The target was a bacterial cupin domain-containing protein, from a family built around a small β-barrel. The site considered here comprised its N-terminal segment and a neighbouring face of β-strands, where hydrophobic side chains lie among charged ones.

Target sequence: MEDIIHASTIRIERIISKGHSSPDIGWYDQDENEWVMIVDGKATLEFEDGSKRELSTGDYINIPAHLKHKVLWTDPNQITIWLAIFYRY

The binder was a 119-residue nanobody (VHH), numbered sequentially along its chain rather than by an antibody scheme.

Starting sequence: EVQLVESGGGVVQPGGSLRLSCAASGSTFIPIFMAWYRQAPGKQRELVALIYGDGVIYSADSVKGRFTISRVNAKDTVYLQMNSLRPEDTALYYCYMFALVDDDFLLYWGQGTLVTVSS

All structures and effects on binding described here were computed, and none was measured in a laboratory. Each trial mutated the template, meaning the best binder up to that point, and was compared with it. The starting design could not be placed reliably on the target.

## Trial 1: p.Asp103Val

In CDR3, p.Asp103Val left predicted binding essentially unchanged. It replaced a negative charge with a small, branched hydrophobic group, but neither version had a reliable pose from which to read contacts. The template was kept.

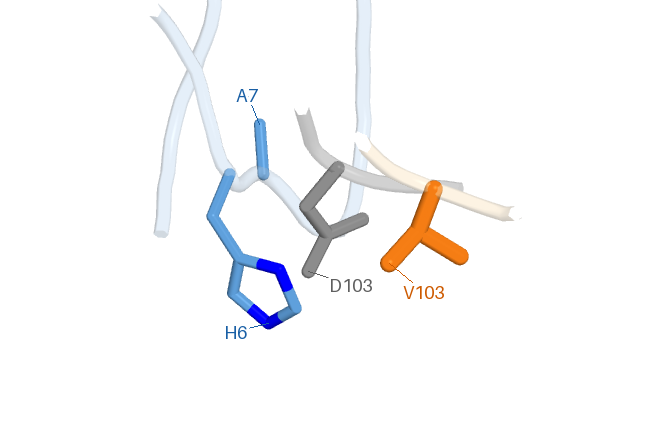
Close-up of p.Asp103Val near target His6 and Ala7, with the old binder laid onto the new pose, the old side chain gray, the new one orange and target residues blue. Dashes in these pictures mark polar contacts in a single prediction; the text follows the consensus of the predictions, so the two can differ.

## Trial 2: p.Phe98Tyr

The CDR3 mutation p.Phe98Tyr came out behind in the prediction and was dropped. An added hydroxyl can be costly if buried without a partner, but with both poses uncertain, the cause remained unknown.

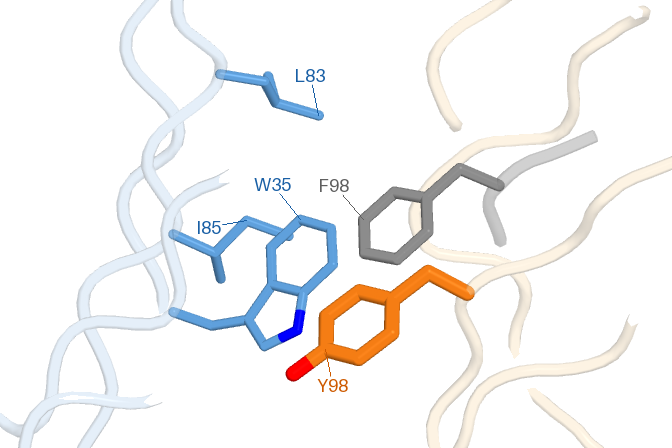
Close-up of p.Phe98Tyr with target Trp35, Leu83 and Ile85.

## Trial 3: p.Leu100Ile

With p.Leu100Ile, also in CDR3, the prediction stayed about level. The side chain kept its size and hydrophobicity and changed only its branching. The binder still had no settled position, and Leu100 stayed.

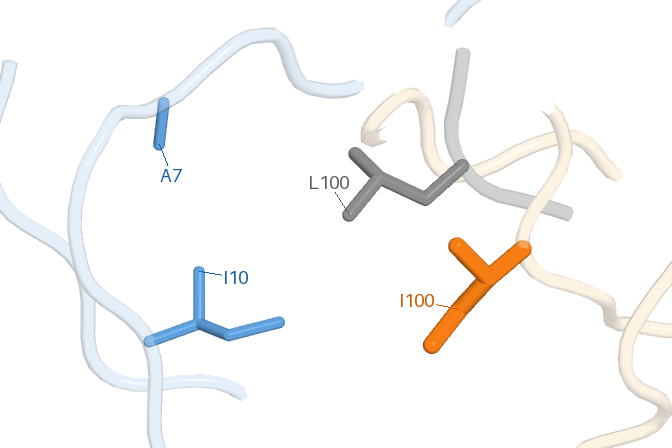
Close-up of p.Leu100Ile with target Ala7 and Ile10.

## Trial 4: p.Pro31Val

In CDR1, p.Pro31Val made no appreciable difference to predicted binding. Removing proline frees the backbone, but no dependable pose emerged, and the mutation was not adopted.

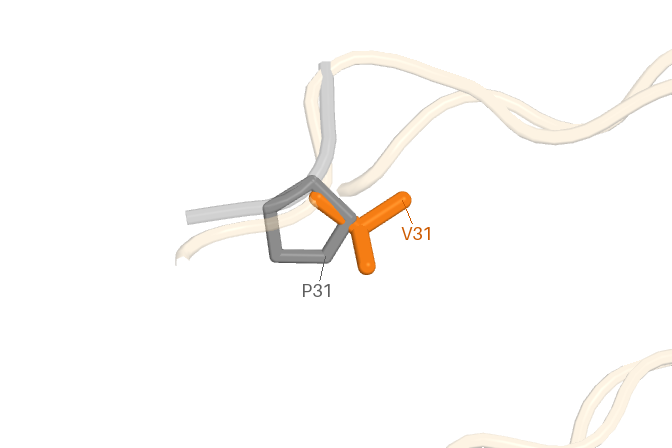
Close-up of p.Pro31Val, with the old binder laid onto the new pose and no target residue near enough to draw.

## Trial 5: p.Phe105Asp

Next, p.Phe105Asp was predicted to diminish binding and was discarded. CDR3 gave up a large aromatic group for a short acid. Less hydrophobic surface was a possible reason, though neither pose was firm enough to confirm it.

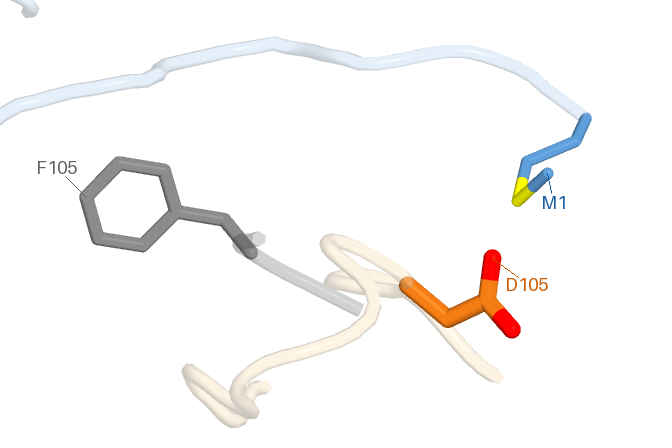
Close-up of p.Phe105Asp near target Met1, with the old binder laid onto the new pose.

## Trial 6: p.Val56Tyr

The CDR2 mutation p.Val56Tyr fell behind the template in the prediction. It put a bulky ring in place of a compact side chain, but no trustworthy contacts were available to explain the loss. Val56 was retained.

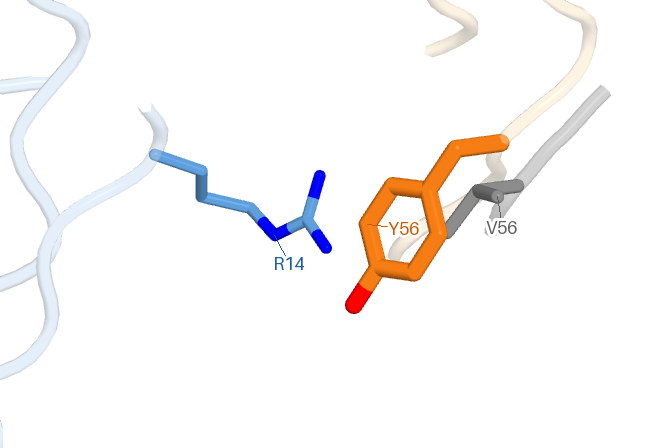
Close-up of p.Val56Tyr with target Arg14.

## Trial 7: p.Tyr52Trp

Elsewhere in CDR2, p.Tyr52Trp was predicted to boost binding. The previously unplaced binder now took up a defined pose, with its Trp52 resting against target Arg14 and Ile81. The broad indole ring probably suited this spot because it can cover both an arginine and an aliphatic neighbour. This variant became the template.

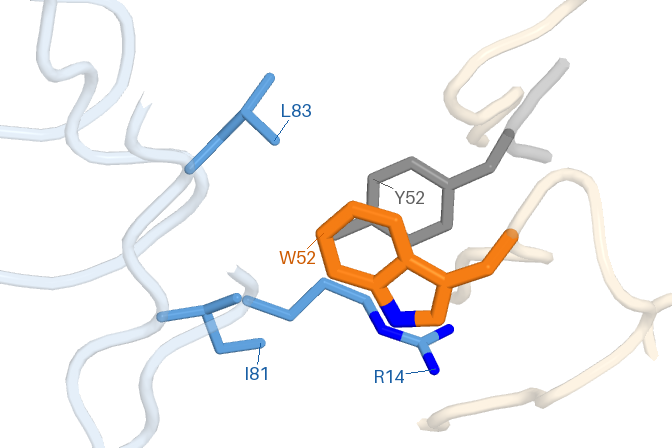
Close-up of p.Tyr52Trp with target Arg14, Ile81 and Leu83.

## Trial 8: p.Leu107Gln

In CDR3, p.Leu107Gln came out ahead in the prediction and was carried forward. Leucine had lain against target Glu2 and Ile4, with a hydrogen bond between its backbone and that of Glu2. Glutamine gave up the packing but hydrogen-bonded to Glu2. Binder Val56 also reached target Arg14, while binder Asp103 lost a backbone hydrogen bond to target His6. A polar amide may have suited the acidic N-terminus better, although the contact changes were mixed.

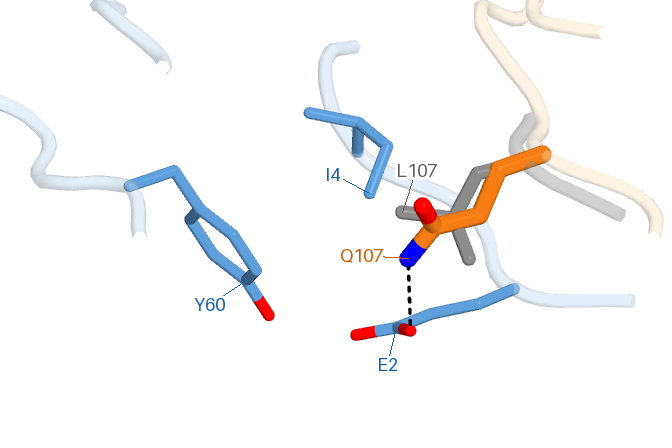
Close-up of p.Leu107Gln with target Glu2, Ile4 and Tyr60.

## Trial 9: p.Ile32Val, p.Phe33Leu, p.Leu50Lys and p.Phe98Tyr

Together, p.Ile32Val, p.Phe33Leu, p.Leu50Lys and p.Phe98Tyr were predicted to diminish binding sharply, and the pose became unreliable. In the template, the binder's CDR1 had met target Leu83 through Ile32 and Phe33, the latter also covering target Val39. Binder Leu50 had grazed target Val39 and Ile81, and binder Phe98 had lain against target Trp35, Leu83 and Ile85.

Shrinking the CDR1 side chains while adding a charge and a hydroxyl plausibly spoiled this hydrophobic fit. The tyrosine had already fared worse alone, but its share here was unclear. The set was dropped.

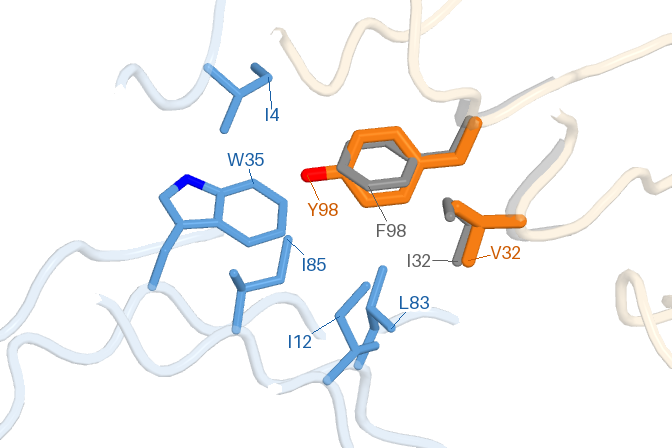
Close-up of p.Phe98Tyr and p.Ile32Val with target Ile4, Ile12, Trp35, Leu83 and Ile85, the variant laid onto the earlier design's pose.

## Trial 10: p.Leu50Trp

In CDR2, p.Leu50Trp came out far behind in the prediction. Leucine had made only slight contact with target Val39 and Ile81, yet with tryptophan the binder could no longer be placed reliably. The space may have been too tight for an indole. Leu50 was kept.

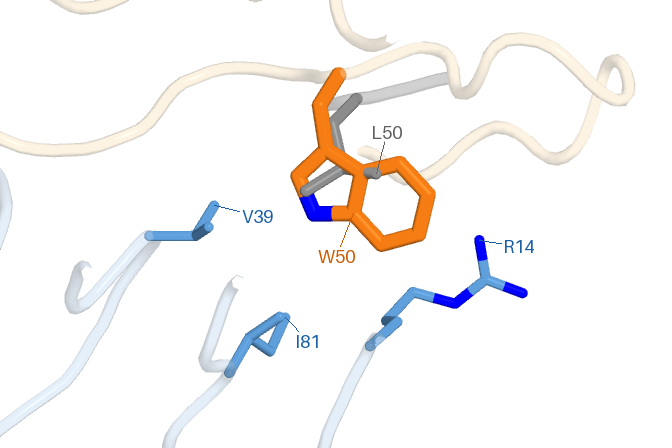
Close-up of p.Leu50Trp with target Arg14, Val39 and Ile81.

## Trial 11: p.Asp54Leu

A large drop in predicted binding followed p.Asp54Leu in CDR2. The aspartate had formed a salt bridge with target Arg14, which leucine cannot do, and the variant had no settled pose. The charge pair probably helped anchor the loop, and it stayed in the template.

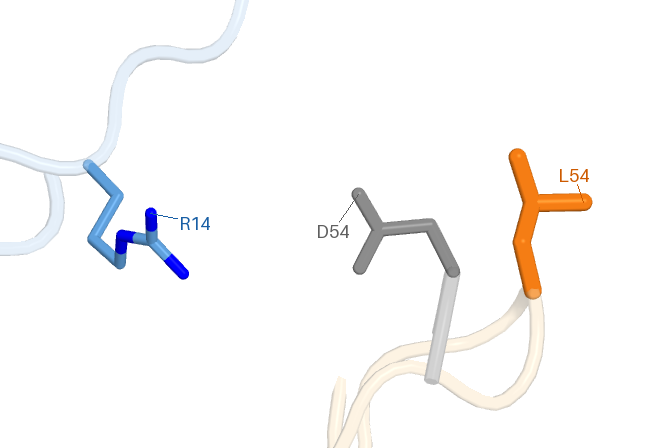
Close-up of p.Asp54Leu with target Arg14.

## Trial 12: p.Pro31Val, p.Phe98Leu, p.Ala99Pro and p.Asp103His

The combination of p.Pro31Val, p.Phe98Leu, p.Ala99Pro and p.Asp103His was predicted to boost binding greatly, and it became the template. Binder Asp103 had only brushed target Ile5, whereas His103 lay along target Ala7, Ser8, Thr9 and Ile10 and hydrogen-bonded to the Ser8 backbone. Binder Leu98 kept phenylalanine's contact with target Trp35 but lost Leu83 and Ile85. Binder positions 31 and 99 had no lasting target contact before or after.

Elsewhere, binder Ile32 gained target Ile12, and binder Phe33 gained target Met37. Binder Asp104 picked up target Ile4 and no longer sat close to the like charge of target Asp3. Binder Val56 left target Arg14, and binder Phe105 lost a backbone hydrogen bond with target Ile4. The smaller leucine and rigid proline may have helped CDR3 reseat, but no single mutation could be credited.

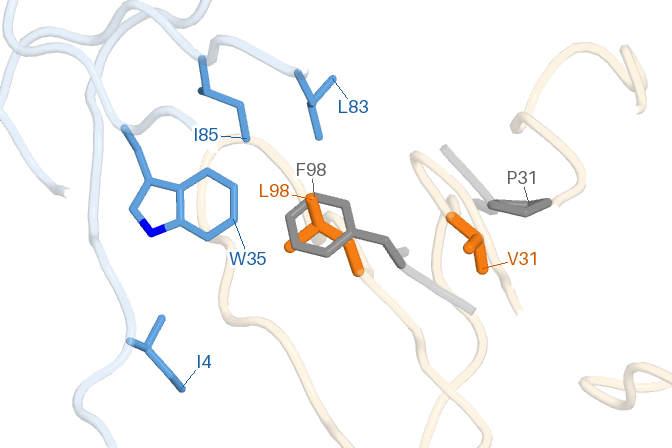
Close-up of p.Phe98Leu and p.Pro31Val with target Ile4, Trp35, Leu83 and Ile85.

## Trial 13: p.Tyr96Arg

At the base of CDR3, p.Tyr96Arg was predicted to diminish binding substantially and was not kept. Tyrosine had rested on target Met37, while arginine hydrogen-bonded to the backbone of target Val39, and the pose shifted. Binder Tyr37, Val56 and Leu98 gained contacts with target Asp40, Arg14 and Met37, respectively. However, binder Ile32 lost target Ile12, and binder Phe33 lost target Met37 and Leu83. The new contacts apparently could not replace that hydrophobic packing.

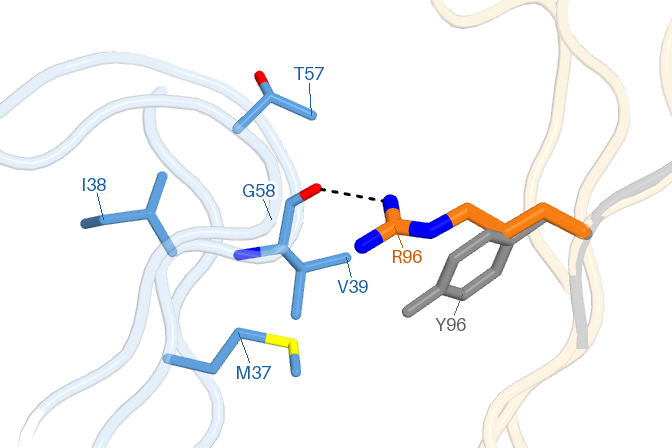
Close-up of p.Tyr96Arg with target Met37, Ile38, Val39, Thr57 and Gly58, the old binder laid onto the new pose.

## Trial 14: p.Ile32Val, p.Tyr96Asp, p.Asp104Glu and p.Leu106Thr

Combined, p.Ile32Val, p.Tyr96Asp, p.Asp104Glu and p.Leu106Thr came out far behind in the prediction. Binder Val32 held target Leu83 but lost Ile12, and binder Asp96 scarcely reached target Met37. Binder Glu104 still touched target His6, without the earlier hydrogen bond or Ile4 contact. Binder Thr106 kept target Ile4 but traded packing against Glu2 and Asp3 for a hydrogen bond to the Asp3 backbone. Binder Phe33 also left target Val39. Thinner packing overall was the likely cost, and the template stood.

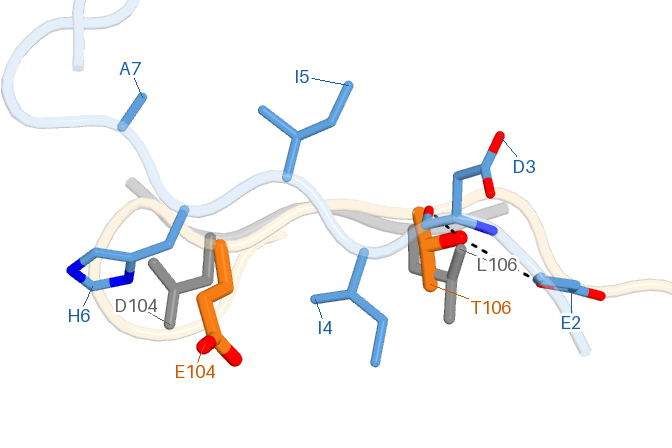
Close-up of p.Leu106Thr and p.Asp104Glu with target residues Glu2 through Ala7.

## Trial 15: p.Leu106His

In CDR3, p.Leu106His left predicted binding about where it was. Histidine preserved leucine's contacts with target Glu2, Asp3 and Ile4 and added a hydrogen bond to the Asp3 backbone. That bond may merely have replaced one with water. Leu106 remained.

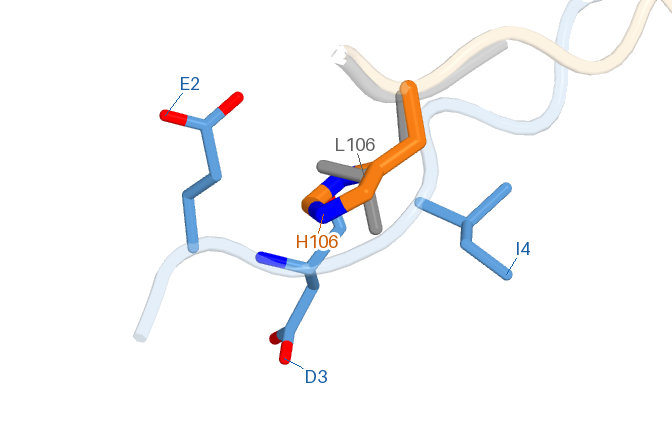
Close-up of p.Leu106His with target Glu2, Asp3 and Ile4.

## Trial 16: p.Phe33Tyr

The CDR1 mutation p.Phe33Tyr was predicted to diminish binding and was set aside. Both rings contacted target Met37, Val39 and Leu83, so the contacts alone did not explain the result. The hydroxyl may have been poorly accommodated among these nonpolar residues.

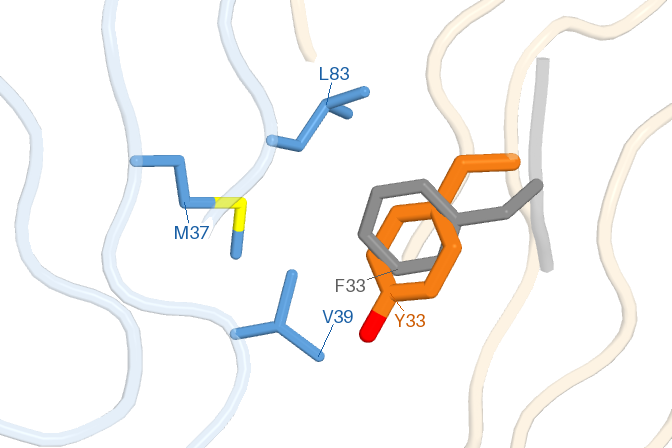
Close-up of p.Phe33Tyr with target Met37, Val39 and Leu83.

## Trial 17: p.Asp104Glu

Alone, p.Asp104Glu ran about level with the template in the prediction and was not adopted. The longer acid kept the contacts with target Ile4 and His6, including the hydrogen bond to His6, though binder His103 lost target Ile10. This suggested that the large drop in trial 14 depended on the accompanying mutations.

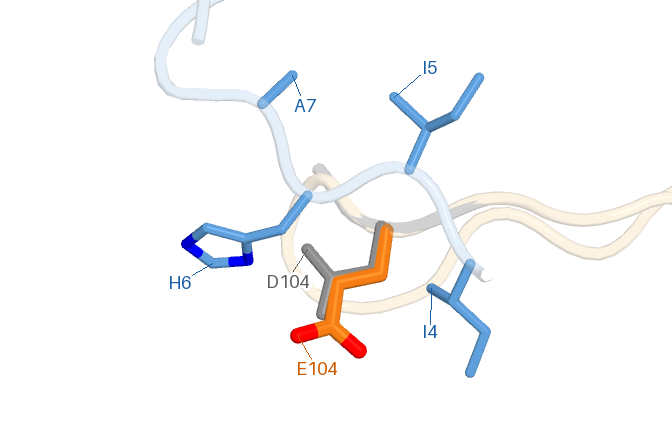
Close-up of p.Asp104Glu with target Ile4, Ile5, His6 and Ala7.

## Trial 18: p.Asp104Ile, p.Phe105Tyr, p.Leu106Arg and p.Gln107Trp

Changing CDR3 with p.Asp104Ile, p.Phe105Tyr, p.Leu106Arg and p.Gln107Trp was predicted to diminish binding markedly. Binder Ile104 touched target His6 but lost the hydrogen bond and the Ile4 contact. Binder Tyr105 kept its backbone pairing with target Ile5 and its packing against Ile5 and Ile85, but exchanged Trp35 and Tyr87 for Ile10. Binder Arg106 formed a salt bridge with target Glu2 and left Asp3.

Binder Gln107 had by then been resting against target Trp35 and Tyr60, and tryptophan added target Ile5 and a hydrogen-bonded contact with Asp3. Meanwhile, binder His103 lost target Ala7 and Ser8, including its hydrogen bond. The gains seemingly came at the expense of the loop's wider fit, and the set was discarded.

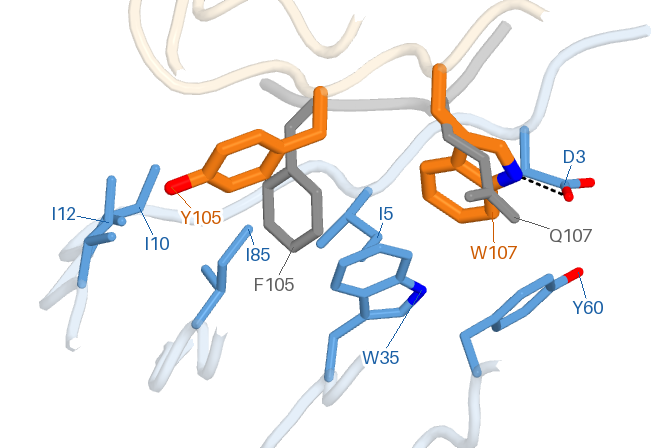
Close-up of p.Phe105Tyr and p.Gln107Trp with target Asp3, Ile5, Ile10, Ile12, Trp35, Tyr60 and Ile85.

## Trial 19: p.Phe33Tyr, p.Leu50Ser, p.Tyr58Pro and p.Gln107Ile

The variant with p.Phe33Tyr, p.Leu50Ser, p.Tyr58Pro and p.Gln107Ile came out far behind in the prediction and had no reliable pose. Binder Phe33 had covered target Met37, Val39 and Leu83, and binder Leu50 had grazed Val39. Binder Tyr58 had met target Ile81, and binder Gln107 target Trp35 and Tyr60. Tyr33 was already unfavorable alone, and proline may have distorted CDR2, but the effects could not be separated. The template was kept.

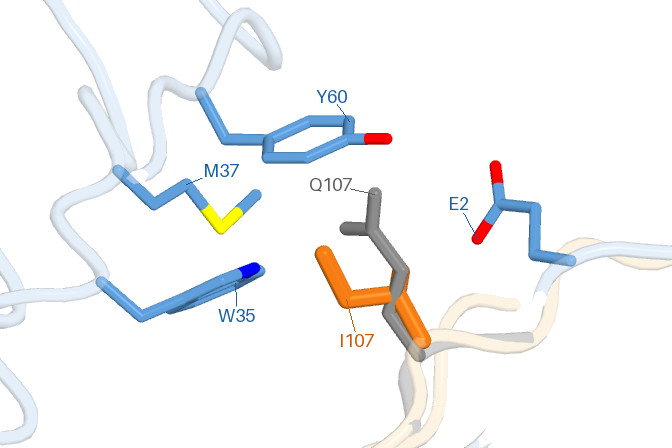
Close-up of p.Gln107Ile with target Glu2, Trp35, Met37 and Tyr60, the variant laid onto the earlier design's pose.

## The resulting design

The best design came from trial 12 and carried p.Pro31Val, p.Tyr52Trp, p.Phe98Leu, p.Ala99Pro, p.Asp103His and p.Leu107Gln. It came out far ahead of the start in the prediction, with a confidently modelled interface.

Final sequence: EVQLVESGGGVVQPGGSLRLSCAASGSTFIVIFMAWYRQAPGKQRELVALIWGDGVIYSADSVKGRFTISRVNAKDTVYLQMNSLRPEDTALYYCYMLPLVDHDFLQYWGQGTLVTVSS

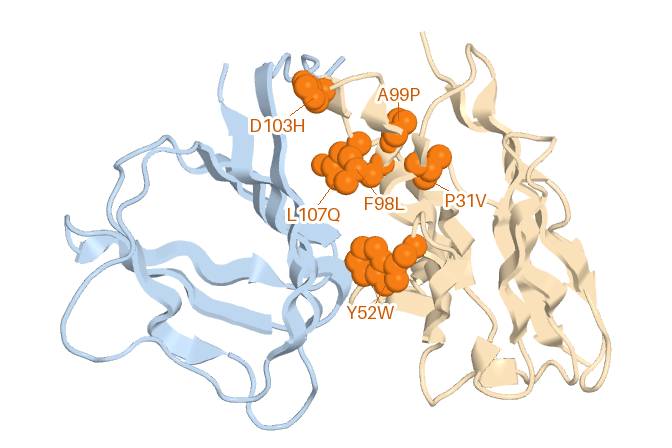
The whole final complex, with the target pale blue, the binder pale orange and side chains that differ from the start as orange spheres.

## What the target wants from a binder

On the strand face, the predictions favored hydrophobic cover: binder Ile32 and Phe33 over target Ile12, Met37, Val39 and Leu83, binder Tyr96 on target Met37, and binder Leu98 on target Trp35. Around target Arg14 and Ile81, they favored a broad aromatic at binder position 52 and an acid at 54.

Along the target's N-terminal segment, the favored design laid down CDR3, with binder His103 at target Ser8 and binder Asp104 at target His6. Binder Phe105 paired its backbone with target Ile5 and set its ring among target Trp35, Ile85 and Tyr87, with binder Gln107 beside target Trp35 and Tyr60. Binder position 104 tolerated either acid, and 106 either leucine or histidine. Framework Tyr37, Arg45, Leu47 and Trp109 lined target Val39, Asp40 and Thr57 to Asp59, including a salt bridge from Arg45 to Asp59, but were never varied.

The predictions argued against a hydroxyl on the ring at binder position 33, a bulky indole at 50, loss of the acid at 54 and a charge at 96. In the unplaced starting design, they also disfavored tyrosine at 56 or 98 and aspartate at 105. New hydrogen bonds or salt bridges brought no predicted benefit when they came with a broad loss of existing packing.